# A minibinder for Flavobacteriales thymidylate kinase

The starting design is a 90-residue minibinder that lays four strands against thymidylate kinase from Flavobacteriales. Strand 4 pairs with a target strand through backbone hydrogen bonds, while side chains from the rest of the sheet reach that strand, a target helix and nearby loops.

Target sequence: MKLAIIIEGIQNSGKTSTILHFVNQYQNRTLKQLRAGWQNLFINPLIFSTLKVNPYVISSSPSESGVKLGQRFQNYKGLPDILILAEQLNGKNQLDTEAFLINNGYNIIKHQINNINGSSDWERFDKSNKVLKLTNRSNEIMLDIINFIKINNII

Starting binder sequence: MNVDFAKLAARVKEKFKDRAESVTASEIIIENGRGALLFIRFKNGDYLGFYVRVRDGGEVNVKLDADSNDPKVDVDEVSRAVYDRAKAQL

Predicted complex (target, then binder):
Amino acid sequence: MKLAIIIEGIQNSGKTSTILHFVNQYQNRTLKQLRAGWQNLFINPLIFSTLKVNPYVISSSPSESGVKLGQRFQNYKGLPDILILAEQLNGKNQLDTEAFLINNGYNIIKHQINNINGSSDWERFDKSNKVLKLTNRSNEIMLDIINFIKINNII
Amino acid sequence: MNVDFAKLAARVKEKFKDRAESVTASEIIIENGRGALLFIRFKNGDYLGFYVRVRDGGEVNVKLDADSNDPKVDVDEVSRAVYDRAKAQL
């Protein structure tokens, strides 16, 4: 009963910006840089004011950093129930990342950022639509988490 | 390359013996040098993970990779201590 949400795309496609915006949107902070670790996220006060989720979040991909998920998690007492990470499309560690998640019982949801300058939320953003696209992506990621929690009776 | 990441972890643990619960290192593969993820768990519940990279020419780079949410420990102090002890092995 574990969830992994992968924000996938080529280098400089907006993976890190997406994850940073998501954390900032659901946390009482304005971060300019996000380290790997557990985040205390608060679902919208108007709908789920008391509900907290505690995902482990990695804004830089295993392929870009060279740190495989197995190496990272050997430093902790267990694996996170909810993991949110970036991964590089066709990155050097992409297969290892997916194998680690499958072998450890993760349900995987992928959001691929398409390398297209278009209007869809998961297409590249520019200055004029960055906030709108990142907000909509963030809403979708939190919905993935909420649906997983409901299906698995974790709340 | 003459850097010993297990010894680095031990020296950092010694520096912060009153505040650190554990310091571990796991080597990572990098080009043109050696690297490790150095992970420090503090008694107050904070944690910091550093990428420590030592290039073939002796250049040392210490970059914060992971942290606890809103750490109370002085990250710059710890980062400097890690850097100094890695550099001292060279």

The structures are computer models, and all effects on binding are predicted by evaluating them, not measured. Each step alters the parent, the best design so far, and its changes carry forward only if the variant ranks better.

## Strands 3 and 4 and their surroundings

Step 1. What does Y47T do in binder strand 3?

Prediction: The modelled interface deteriorates sharply. Binder Y47 rests against target W38 and hydrogen-bonds to its backbone. Threonine is probably too short to do either, and the variant cannot be placed reliably.

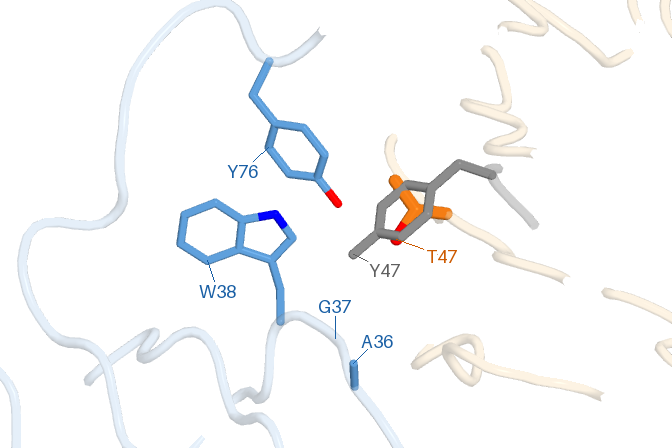
Y47T near target W38 and Y76, with the old side chain gray, the new one orange and target residues blue. Only one of the repeated predictions is pictured each time, with dashes for its possible hydrogen bonds; the text counts only contacts that most of the models share.

Step 2. How do S26N, A66P and D70T fare together?

Prediction: They rank far worse, with no dependable binding arrangement. In the parent, S26 hydrogen-bonds to target Q74, A66 touches target A36, and D70 forms a salt bridge with target R29. Proline may distort strand 4, but the three effects cannot be separated.

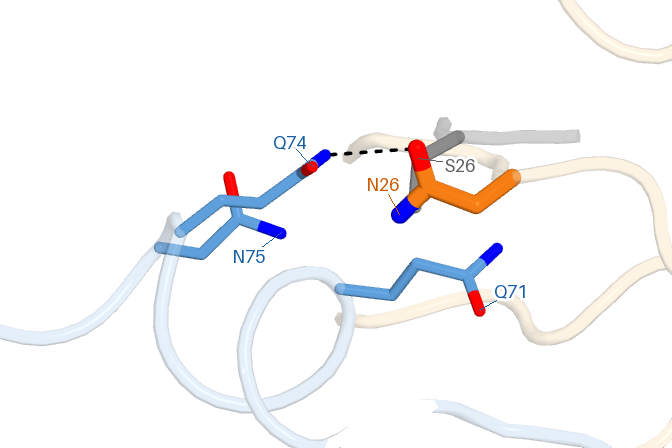
S26N beside target Q71, Q74 and N75.

Step 3. What follows from D67Q in strand 4?

Prediction: The modelled interaction gets stronger, and Q67 joins the parent. Both residues lie against target R35 and share a backbone hydrogen bond with target A36, so the contacts do not explain the gain.

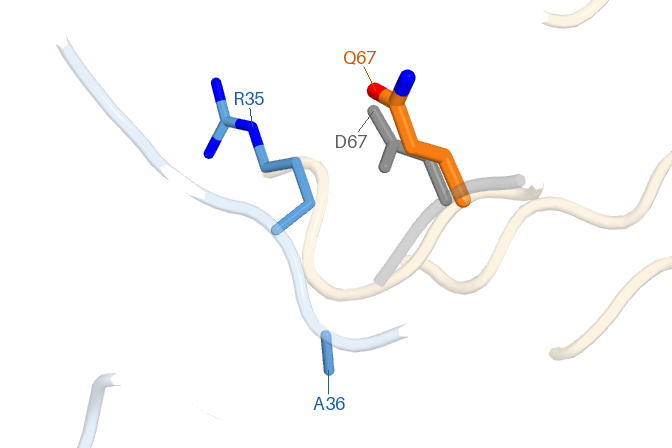
D67Q beside target R35 and A36.

Step 4. What about L37A, L64Y and D65R?

Prediction: This set is expected to reduce affinity greatly, and its placement is uncertain. In the parent, L37 meets target V67, L64 meets target R35, and D65 pairs with the backbone of target A36 while forming a salt bridge with target R72. Arginine would turn that attraction into repulsion, one plausible cause among several.

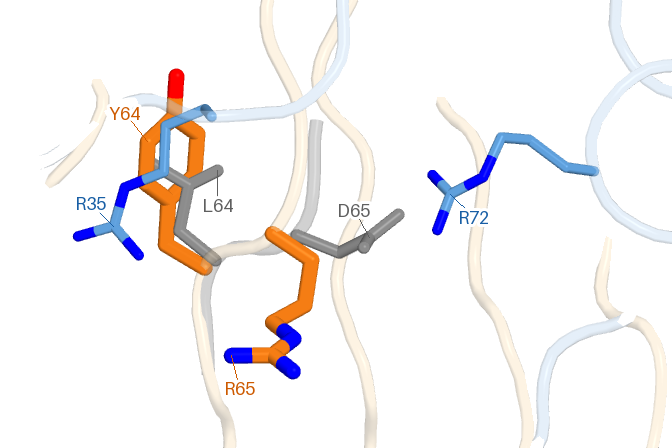
D65R and L64Y overlaid on the parent's pose, with target R35 and R72.

## The sheet face and the loop after strand 4

Step 5. How does the binder respond to E21R, F39G and Y51F?

Prediction: It comes out far behind, without a trustworthy pose. Binder E21 only grazes target K77, but F39 sits against target N75 and Y76, and Y51 against target V67. Glycine removes a whole ring and may loosen strand 2, though it is not tested alone.

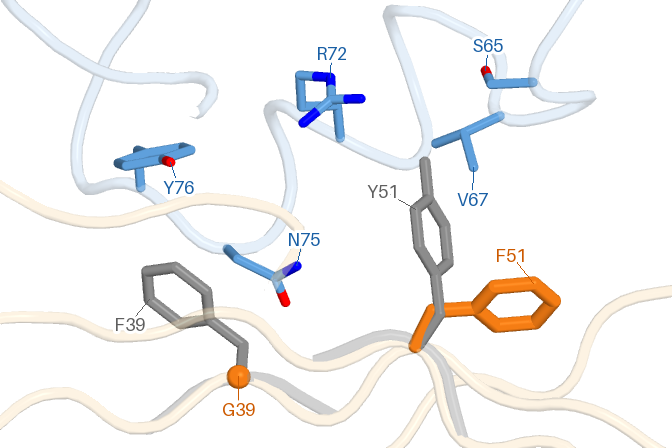
Y51F and F39G overlaid on the parent's pose, with target S65, V67, N75 and Y76.

Step 6. What does D70F do in the loop?

Prediction: The variant ranks worse. The salt bridge to target R29 gives way to packing against target R29 and L31. Elsewhere, binder T24, I28 and Y47 gain packing, but F39 loses it with target N75, and Y47 with target Y76. The bulky ring may shift how the sheet sits.

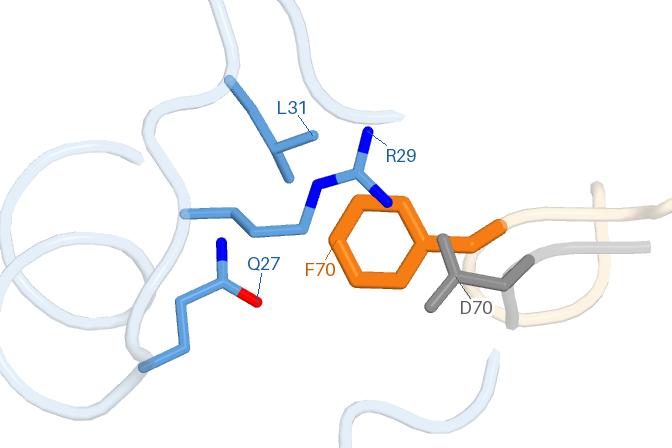
D70F near target Q27, R29 and L31.

Step 7. How does Y47S compare with the parent?

Prediction: The modelled interaction gets much weaker, and no clear pose emerges. Binder Y47 hydrogen-bonds to the backbone of target W38 and contacts target W38 and Y76. Serine, like threonine, keeps a hydroxyl, suggesting that the ring's reach and surface matter.

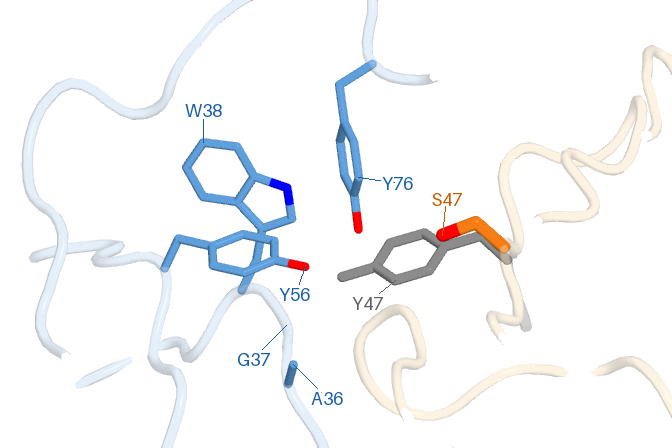
Y47S near target W38, Y56 and Y76.

Step 8. What is the effect of E27N in strand 1?

Prediction: It ranks far worse, leaving the docking uncertain. Binder E27 only brushes target Q71. The change removes a negative charge, but the contacts do not account for so large a loss.

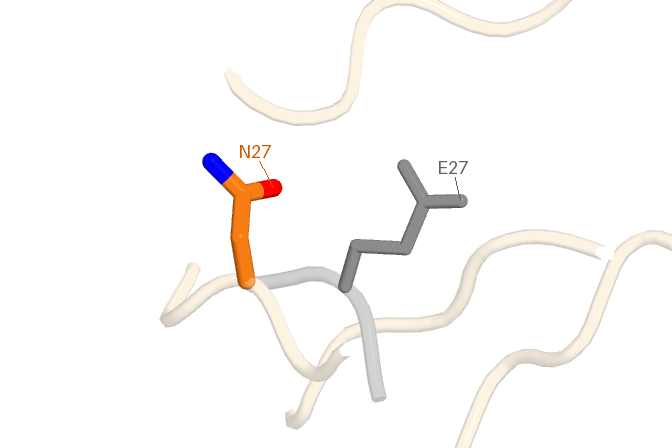
E27N, with no target residue close enough to draw.

Step 9. Where do E21Y, R41Y and D70Y leave the design?

Prediction: It falls far behind, with no reliable fit. Binder E21 is marginal at target K77, R41 hydrogen-bonds to the backbone of target N75, and D70 pairs with target R29. Three charged residues become aromatic at once, so none can be singled out.

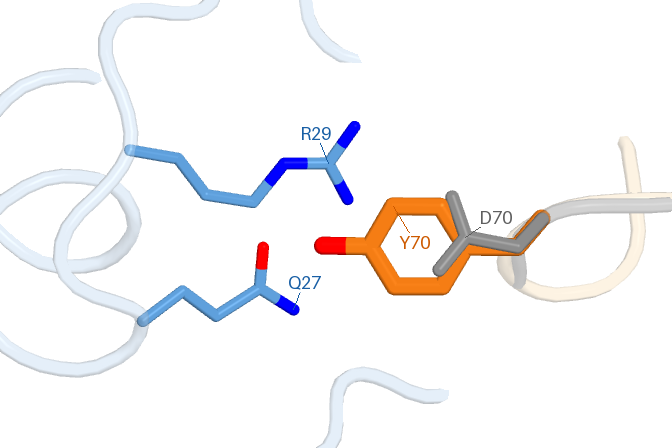
D70Y overlaid on the parent's pose, with target Q27 and R29.

Step 10. What happens with L37N in strand 2?

Prediction: The change is expected to reduce affinity sharply. Binder L37 makes a hydrophobic contact with target V67, whereas the variant has no well-defined placement. A smaller, polar amide probably suits that valine poorly.

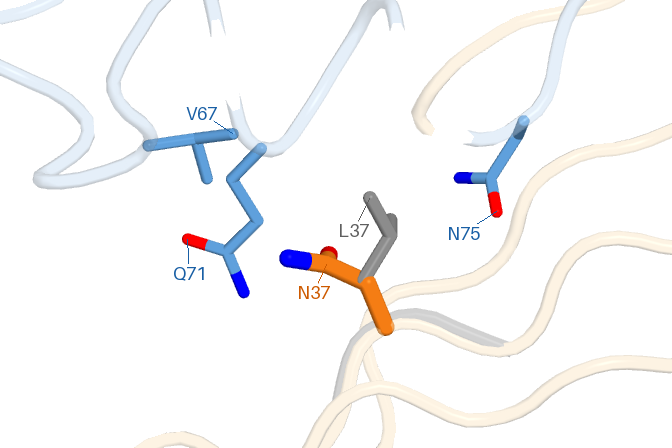
L37N overlaid on the parent's pose, with target V67, Q71 and N75.

## Strand 4 and the end of strand 1

Step 11. How does A66I fare in strand 4?

Prediction: The modelled interface deteriorates greatly, and the pose becomes doubtful. Binder A66 nestles against target A36, between the binder residues that pair with its backbone. Branched isoleucine may push the strands apart.

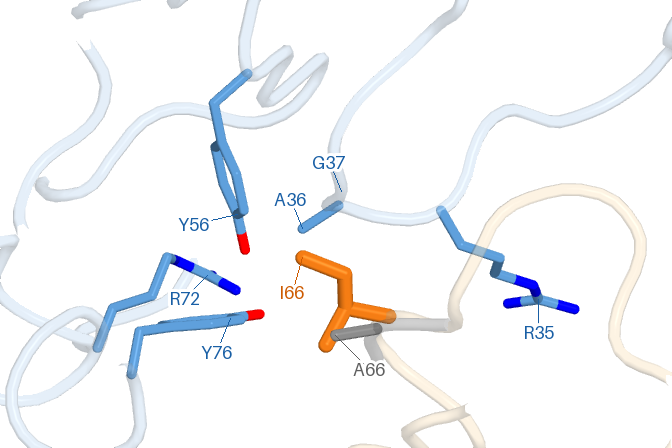
A66I overlaid on the parent's pose, with target A36, Y56, R72 and Y76.

Step 12. What does I29D do in the loop after strand 1?

Prediction: The variant comes out far ahead and becomes the parent. Neither residue keeps a steady contact with the target, but binder E27 gains a backbone hydrogen bond to target Q71. The benefit seems indirect, perhaps through a different loop shape.

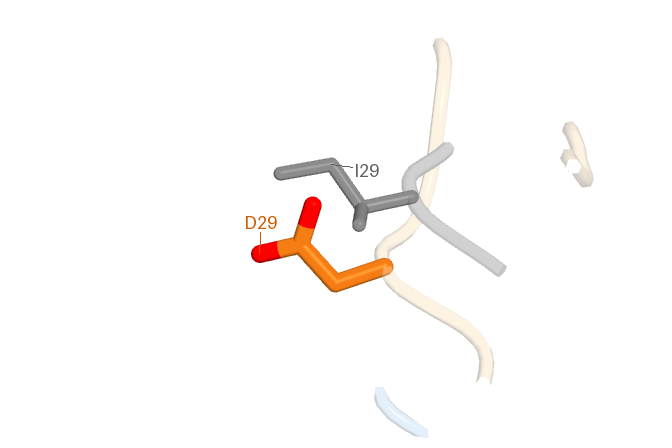
I29D, with no target residue near enough to show.

Step 13. And A66G?

Prediction: It ranks far worse, with no convincing pose. Glycine removes the methyl group that meets target A36 and makes the backbone more flexible. Together with A66I, this suggests a snug space that favors a small side chain.

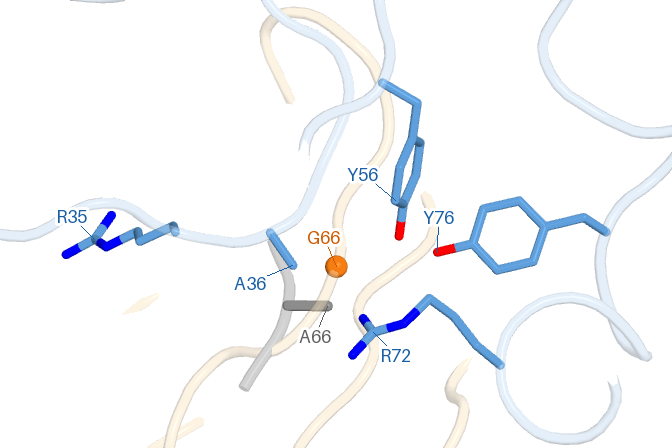
A66G near target A36, Y56, R72 and Y76.

## Around target V67 and N40

Step 14. What comes of I28V, D29E and R41Q?

Prediction: The ranking is essentially unchanged, so the parent stays. Binder position 28 still skims target G66 and Q71, now also V67, and position 29 still lacks a lasting contact. Q41 loses the hydrogen bond to target N75, which appears dispensable unless the other changes compensate.

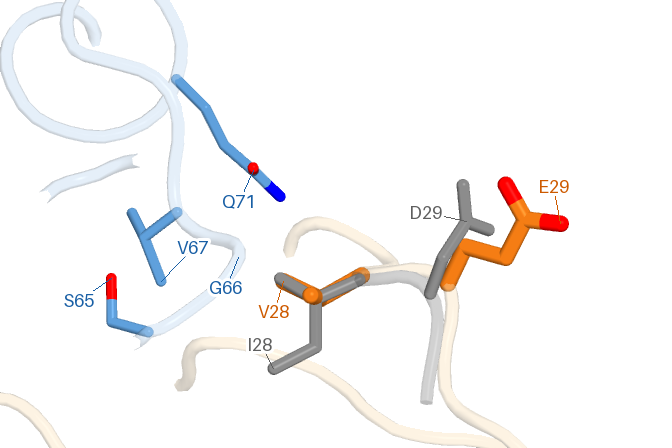
I28V and D29E, with target G66, V67 and Q71.

Step 15. What does Y51I do in strand 3?

Prediction: It is expected to enhance affinity and is carried forward. Binder I51 keeps tyrosine's contact with target V67 but drops the one with target S65. Binder I28 now also presses on V67, and binder N69 hydrogen-bonds to the backbone of target W38. A more compact hydrophobic side chain may let the sheet settle closer.

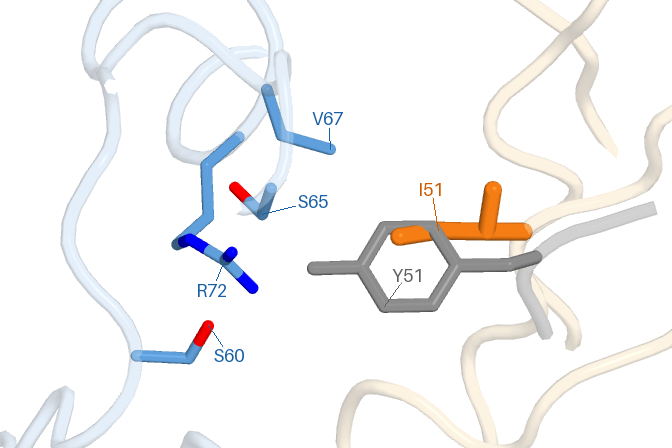
Y51I near target S65, V67 and R72.

Step 16. How do L37Y, N69L and D70Q fare together?

Prediction: The modelled interface improves, and all three are kept. Binder L37 only grazes the target in this parent, whereas Y37 lies against target V67 and hydrogen-bonds to target R72. L69 trades the hydrogen bond to target W38 for packing against target N40, and Q70 gives up the salt bridge to target R29. The new contacts seem to outweigh those lost, though no single change can take the credit.

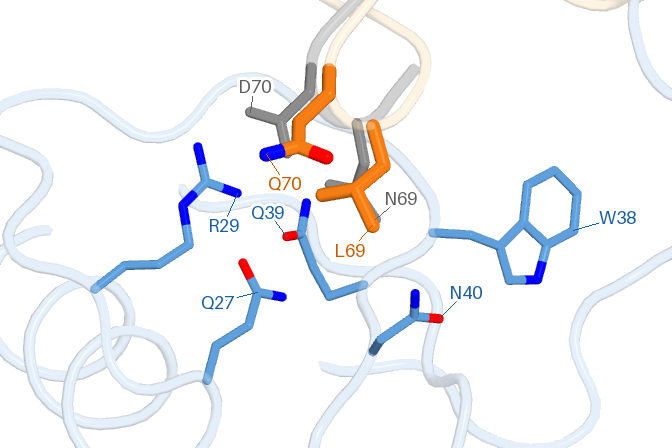
N69L and D70Q near target R29, W38 and N40.

## The whole interface

The best design of the series comes from step 16. It carries I29D, L37Y, Y51I, D67Q, N69L and D70Q, ranks far better than the start, and has a confidently predicted interface.

Final binder sequence: MNVDFAKLAARVKEKFKDRAESVTASEIDIENGRGAYLFIRFKNGDYLGFIVRVRDGGEVNVKLDAQSLQPKVDVDEVSRAVYDRAKAQL

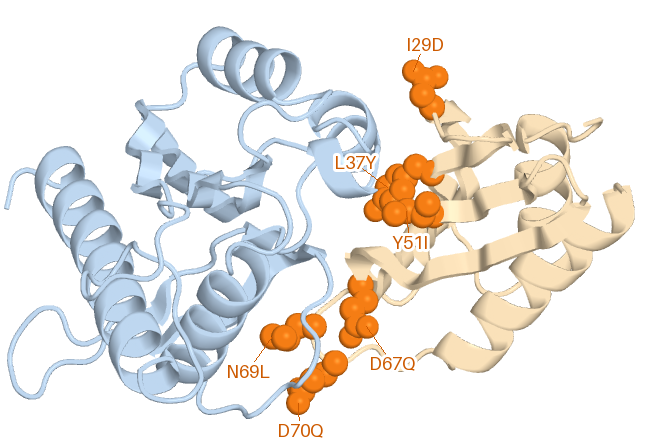
The final complex, with the target pale blue, the binder pale orange and side chains that differ from the start as orange spheres.

The predictions favor a binder strand that pairs with target A36 through positions 65 and 67, with a small alanine between them. D65 also offers a negative charge to target R72, while L64 and Q67 lie against target R35.

Across the sheet, they favor tyrosine at 47 for target W38 and Y76, compact isoleucine at 51 for target V67, and a large, mostly nonpolar side chain at 37. The best design also keeps the F39 ring against target N75 and Y76, and hydrogen bonds from T24, S26 and E27 to the target helix. In the loops, aspartate is favored over isoleucine at 29, while L69 and Q70 are supported only together with Y37.

The predictions argue against short side chains at 47, isoleucine or glycine at 66, asparagine at 27 or 37, and phenylalanine at 70. Glycine at 39 and a positive charge at 65 also look risky, though that evidence comes only from combined changes.